Designing a nanobody against an Arenicella CheX-like protein

The chemical problem at this site was to cover a surface where aliphatic and aromatic side chains lay among charged and polar ones, across helices, strands and loops. Burying nonpolar surface is generally favorable, but a polar group stripped of water needs a new partner. The target was a chemotaxis phosphatase CheX-like domain-containing protein from Arenicella, possibly just one domain of it.

Target sequence: MKDLQHITTFLDGVSRYFAHVSKDRKSLELGTPYLVRNHEQLGLDLTGAIAISGKTKGFVFFSSSRALLKYLLLSLGESEFSDQYMSDIVGEVANTISGNVRKTLGPEFHISTPKVISGHLDNDSLKPERLSYVLPLKWRGNTAQLIVSLDSIDARE

Starting nanobody sequence: EVQLQASGGGLVQPGGSLRLSCAASGIISNIIVMSWYRQAPGKQREVVATILGASITEYQDSVEGRFTISRDMAKNTVYLQMNSLKPEDTAVYFCNAISYSGGKTEYWGQGTQVTVSS

The two are predicted to dock like this:
Amino acid sequence: MKDLQHITTFLDGVSRYFAHVSKDRKSLELGTPYLVRNHEQLGLDLTGAIAISGKTKGFVFFSSSRALLKYLLLSLGESEFSDQYMSDIVGEVANTISGNVRKTLGPEFHISTPKVISGHLDNDSLKPERLSYVLPLKWRGNTAQLIVSLDSIDARE
Amino acid sequence: EVQLQASGGGLVQPGGSLRLSCAASGIISNIIVMSWYRQAPGKQREVVATILGASITEYQDSVEGRFTISRDMAKNTVYLQMNSLKPEDTAVYFCNAISYSGGKTEYWGQGTQVTVSS
Repeated sequence: MKDLQHITTFLDGVSRYFAHVSKDRKSLELGTPYLVRNHEQLGLDLTGAIAISGKTKGFVFFSSSRALLKYLLLSLGESEFSDQYMSDIVGEVANTISGNVRKTLGPEFHISTPKVISGHLDNDSLKPERLSYVLPLKWRGNTAQLIVSLDSIDARE
Repeated sequence: EVQLQASGGGLVQPGGSLRLSCAASGIISNIIVMSWYRQAPGKQREVVATILGASITEYQDSVEGRFTISRDMAKNTVYLQMNSLKPEDTAVYFCNAISYSGGKTEYWGQGTQVTVSS
């Protein structure tokens, strides 16, 4: 199965999460996806990271600005914006991606529980010699990124 | 009221070339993925080529090196350049678009016939 079909499955998960929590019809906006080498620091303020193994291996990251996470918390009825609540919500978005992967791609994919990363993604998460897809996201004018770094992407070089 | 219109099919000899185009009419925001599919008589519809964003492409193994997908982002138009055509490429070709505005929406075009025969 080709990488682009896997990438749309990850994107579907993020899109479904925002459709579920968005009560005011403000939709998630997607920018133009691009491919980058992993030699630069990637990621925004907080990131939910999922390790994938089995049929393919690598990482999927939902990385978000704090401003976007604040609006997510507001949409869920929260009035406090502690670091813990922001970490919890970014992890919950990542967990929704995991659920959609299991539903769509089946049990041959092994998926970690999400880990939350603060700040830029480090070398433990992204190997500098690999390539990643970056899918820019906006919601209510605030930024996030879906970052997909799979071993099969590197084979395309 | 959004419609995809595919064109450029026809009859061509083996080894020949055709260029398909597919334009979206109406207003579709946030089209992220566009694809070409084909369906030969009695066969299942299959993906031939896919473009993500402006330039990230994948191809079915049987057409890689012979077919090129490209996209004009300003016109919301996708193209399929088909070279070195073979009789097994004979099929109805369909374009497909996926939008992520308010959730996932998938659009299909009417097909265009490609026939490769002596």

All structures and binding effects described here were computed, and none was measured. Numbering runs sequentially along each chain rather than by an antibody scheme. Target residues are labelled as such, and all others belong to the nanobody.

In the starting model, the binding loop CDR1 lay against target L30 and P33, CDR2 covered the area around target L4, P33 and Y133, and CDR3 met the helix bearing target L11, D12 and S15. A script chose substitutions, making each trial on the running best.

1. T50I and Y100R were made together. T50 in CDR2 had touched target L4, while Y100 in CDR3 had rested against target L11, D12, S15 and L30, hydrogen-bonding to that aspartate. Computed binding went down sharply, and both were discarded. The complex could not be modelled reliably. Putting a charge beside leucines was a plausible cause, but the trial did not separate the substitutions.

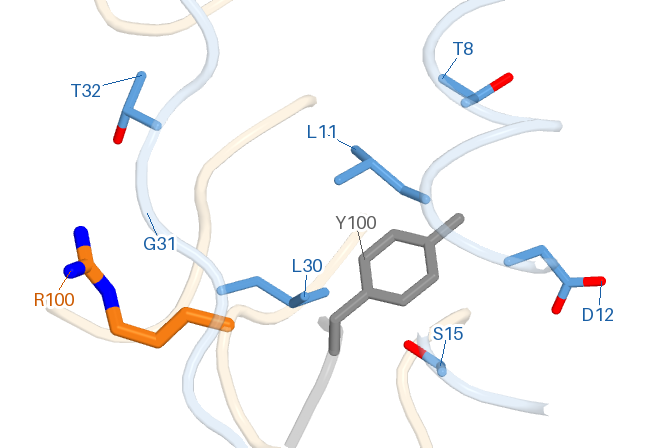
Y100R is shown near target L11, D12, S15 and L30, with the old side chain gray, the new one orange and target residues blue. The close-ups each come from a single predicted structure, whose polar contacts are dashed; the description keeps to bonds found in a majority of the models.

2. I56W replaced a CDR2 isoleucine that lay against target P33, Y34 and Y133. The modelled interaction got weaker, so I56 stayed. Tryptophan still met target Y133 but exchanged target P33 and Y34 for target L4, I7 and I153, suggesting that the large ring could not settle where isoleucine had.

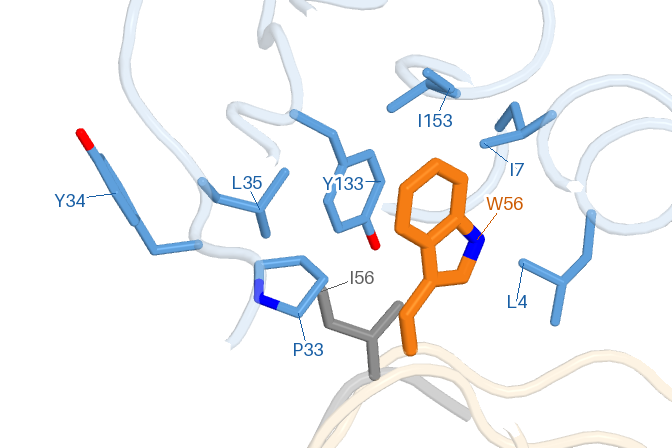
I56W is shown with target L4, I7, P33, Y34, Y133 and I153.

3. A54L enlarged a CDR2 residue that only grazed target T32. Computed binding was essentially unchanged, and alanine was retained. Leucine made fuller contact with that loop threonine, which apparently offered little reward.

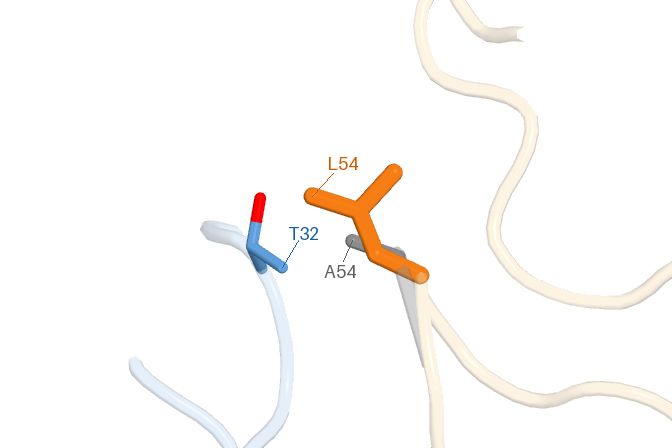
A54L is shown beside target T32.

4. Y59R altered a CDR2 position with no persistent target contact. The modelled interaction stayed about level, leaving the running best as it was. Arginine brushed target K2, while V33 reached target T8 and I56 reached target L4, without evident benefit.

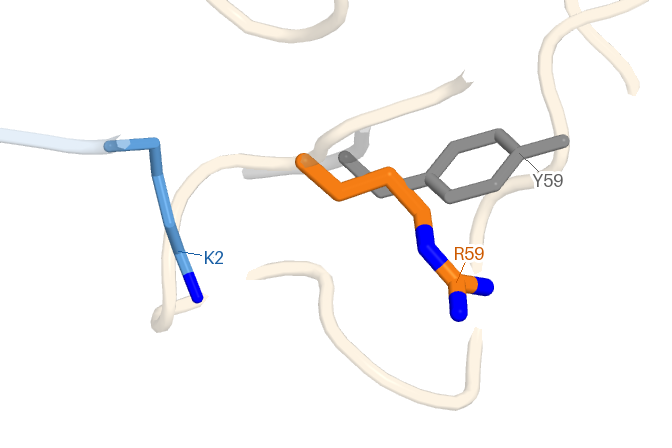
Y59R is shown beside target K2.

5. E58K reversed a charge in CDR2. Glutamate had touched target K2, D3 and L4, hydrogen-bonded to the backbone of the latter two, and formed a salt bridge with target R156, though it sat near the like charge of target D3. Computed binding hardly moved, and E58 stayed. Lysine contacted target M1 and L4 and formed salt bridges with target D3 and D154, while L52 gained target Y133. One set of polar interactions probably compensated for the other.

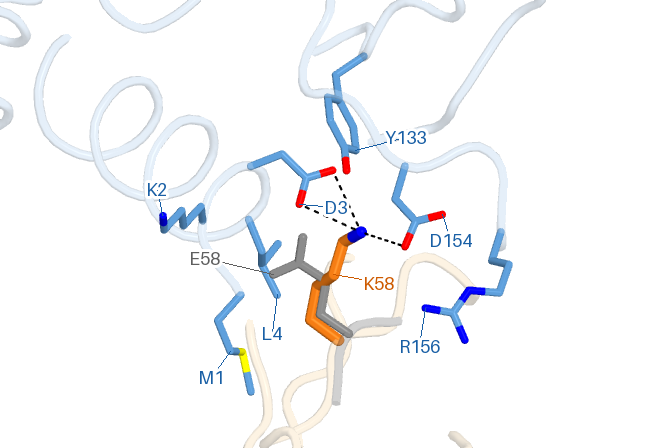
E58K is shown with target M1, K2, D3, L4, D154 and R156.

6. G53L added a side chain where CDR2 skimmed target T32 and P33. Computed binding went down, so glycine was kept. Leucine pressed against both residues and I98 gained target T8, but I32 lost target P33, and Y100 lost its contact with target S15 and its hydrogen bond to target D12. The bulk may have shifted the other loops out of place.

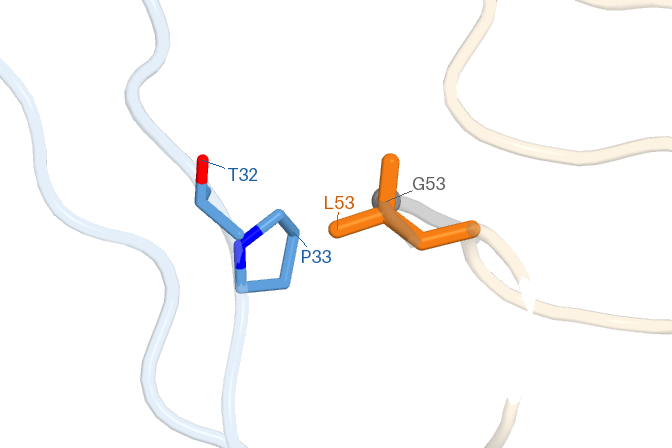
G53L is shown with target T32 and P33.

7. S101V and G102D changed neighbors in CDR3. Serine had lightly touched target S27 and L28, and glycine had grazed target S27. The modelled interaction got stronger, and the pair entered the running best. V101 now brushed target S15 and L28, and D102 brushed target S15 and A19. The backbones of Y100 and G103 gained hydrogen bonds to target S15, while target D12 lost its hydrogen bond with Y100 and its salt bridge with K104. The loop seemed to have resettled along the helix, though neither substitution could be credited alone.

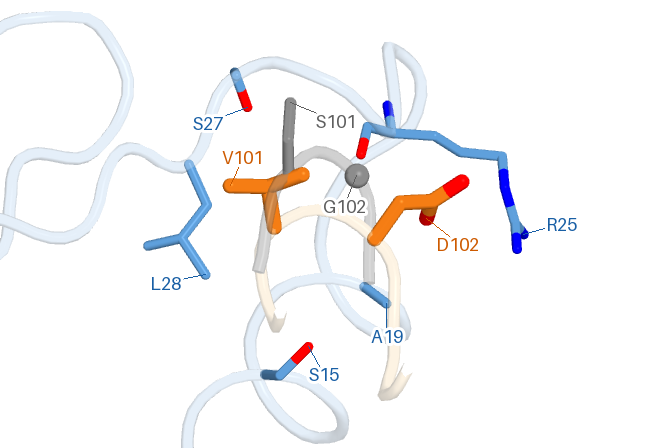
S101V and G102D are shown with target S15, A19, S27 and L28.

8. Y100W enlarged the ring lying against target L11, D12, S15 and L30, at a residue whose backbone bonded to target S15. The modelled interaction weakened, and tryptophan was not carried forward. It reached target T8 but left target D12. Hydrogen bonds to target S15 disappeared, as did those from N30 and E58 to the backbone of target L30 and K2, respectively. The ring was probably too large to fit without disturbing its surroundings.

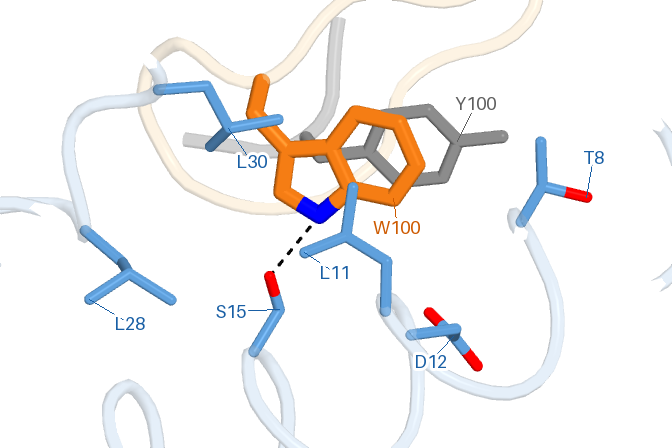
Y100W is shown with target T8, L11, D12, S15 and L30.

9. Y100F removed the hydroxyl from the same tyrosine, still seated against target L11, D12, S15 and L30. Computed binding went up, making this the running best. Phenylalanine contacted target T8, L11, D12 and L30. L52 gained target Y133, D102 settled against target A19, and the K104 backbone bonded to target D12, although hydrogen bonds from position 100 to target S15 and from E58 to target K2 were lost. With its bond to target D12 already gone, the hydroxyl may have been costly to bury.

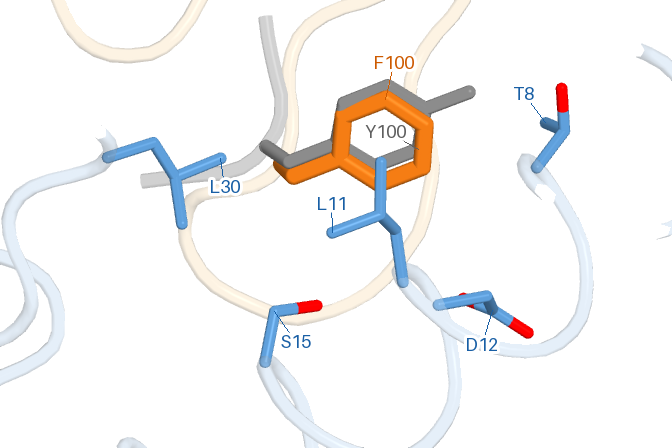
Y100F is shown with target T8, L11, D12, S15 and L30.

10. I32L moved the branch point of a CDR1 side chain touching target L30 and P33. Computed binding held about steady, and isoleucine remained. Leucine kept those contacts and added target L11, so either shape appeared acceptable.

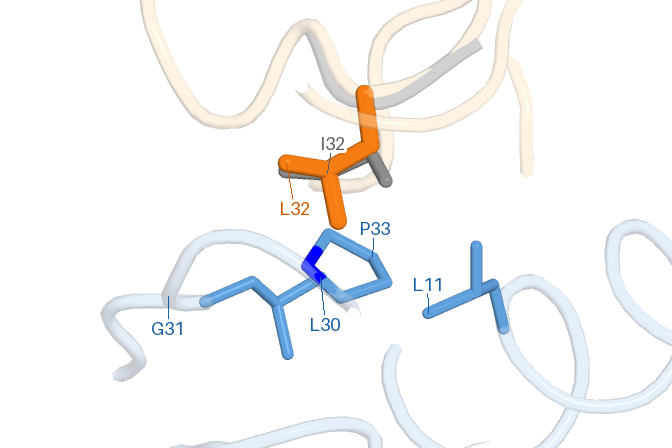
I32L is shown with target L11, L30 and P33.

11. A54W returned to the CDR2 alanine at the edge of target T32. There was little change in the modelled interaction, and the substitution was dropped. Like leucine, tryptophan leaned on the threonine, suggesting a position with room to spare but little to gain.

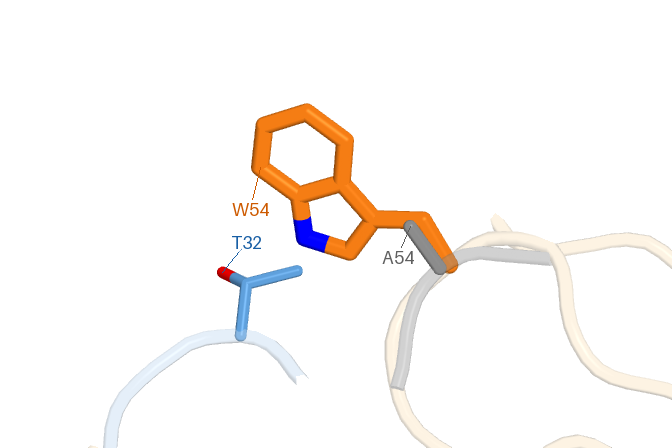
A54W is shown beside target T32.

12. F100K put a flexible, charged chain in place of the ring contacting target T8, L11, D12 and L30. The modelled interaction got much weaker, so F100 stayed. Lysine found no lasting contact, while I32 lost target P33, L52 lost target I7 and D102 lost target A19. The ring had probably anchored the wider interface in a patch ill suited to a buried charge.

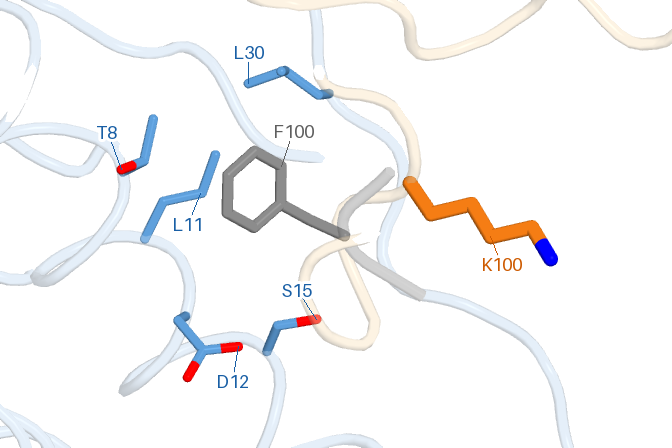
F100K is shown with target T8, L11, D12 and L30.

13. S99R changed a CDR3 serine that had no sustained contact with the target. Computed binding went up, and R99 joined the running best. Arginine made no sustained contact either, although I32 gained target L11. An effect on loop shape or overall charge was possible, but the contacts did not establish a cause.

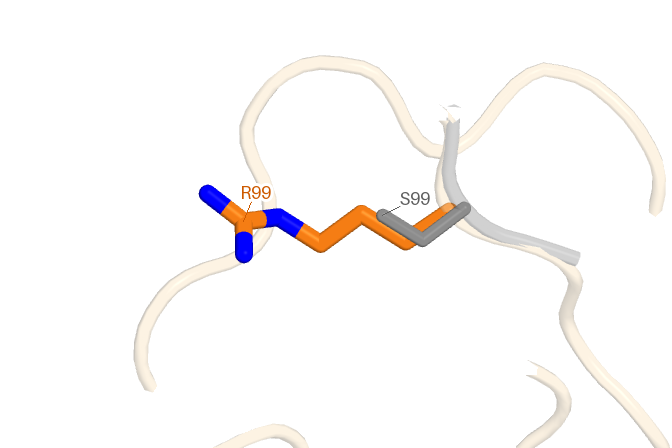
S99R is shown with no target residue near enough to be drawn.

14. L52Y and G103A were combined. L52 in CDR2 had nestled among target L4, I7, P33 and Y133, and the G103 backbone in CDR3 had bonded to target S15. Computed binding went down steeply, and neither was kept. No dependable bound arrangement emerged. Tyrosine might have crowded the nonpolar patch, or alanine might have restricted the loop, and the trial could not distinguish these.

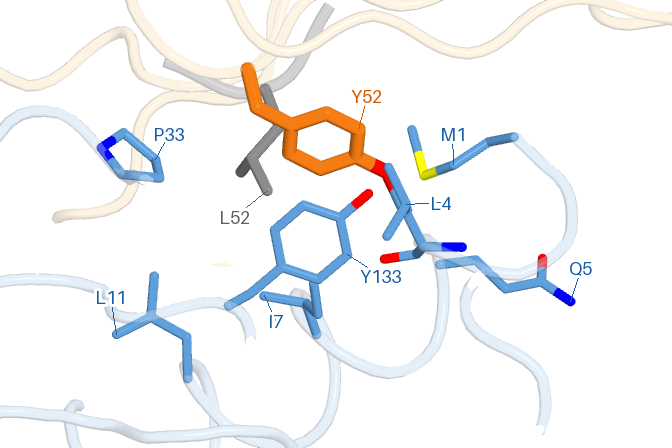
L52Y is shown with target L4, I7, P33 and Y133.

15. I32L was tried again, now that isoleucine touched target L11 as well as target L30 and P33. The modelled interaction stayed much the same, and I32 was retained. Leucine met the same residues, consistent with nearly interchangeable side chains.

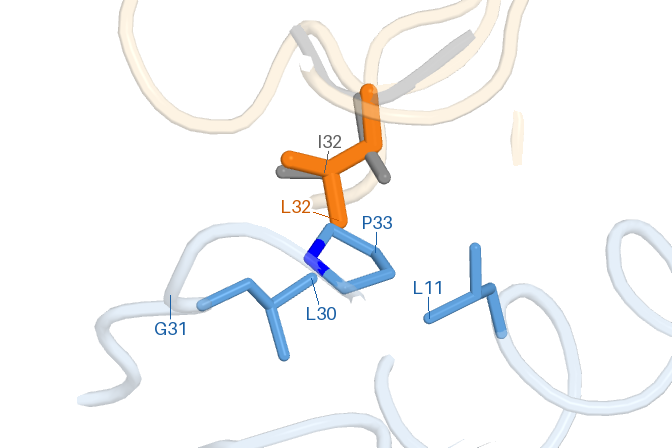
I32L is shown with target L11, L30, G31 and P33.

The overall best design came from trial 13 and carried S99R, Y100F, S101V and G102D, all in CDR3. Its modelled interaction was much stronger than that of the starting nanobody.

Final nanobody sequence: EVQLQASGGGLVQPGGSLRLSCAASGIISNIIVMSWYRQAPGKQREVVATILGASITEYQDSVEGRFTISRDMAKNTVYLQMNSLKPEDTAVYFCNAIRFVDGKTEYWGQGTQVTVSS

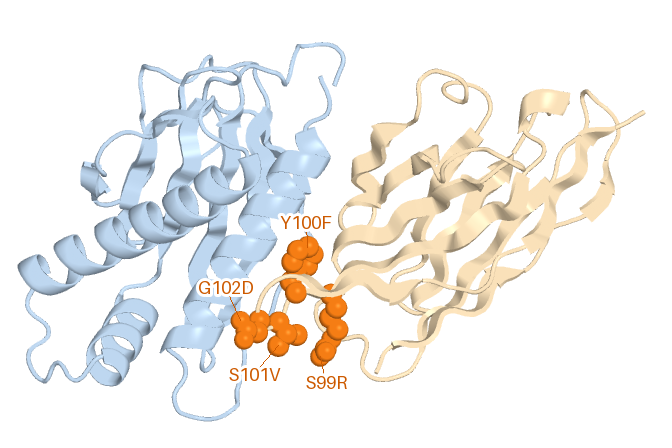
The final complex is shown with the target pale blue, the nanobody pale orange and the side chains that differ from the start as orange spheres.

The predictions favored well-fitted nonpolar side chains bordered by hydrogen bonds involving backbone atoms. At position 100, facing target L11 and L30, phenylalanine did best of the residues tried. Isoleucine or leucine suited position 32, while aliphatic L52 and I56 covered the patch around target L4, I7, P33 and Y133, with T50 alongside. N30 bonded to the backbone of target L28 and L30, and E58 to that of target D3 and L4, though lysine served about equally at 58. The backbones of G103 and K104 engaged target S15 and D12, respectively. V101 and D102 were favored as a pair, and R99 for unclear reasons.

The predictions argued against lysine at 100, tryptophan at 56 or 100, and leucine in place of G53, as well as the pairs T50I with Y100R and L52Y with G103A. Extra bulk at 54 or arginine at 59 brought no clear computed gain, so added contact alone was a poor guide.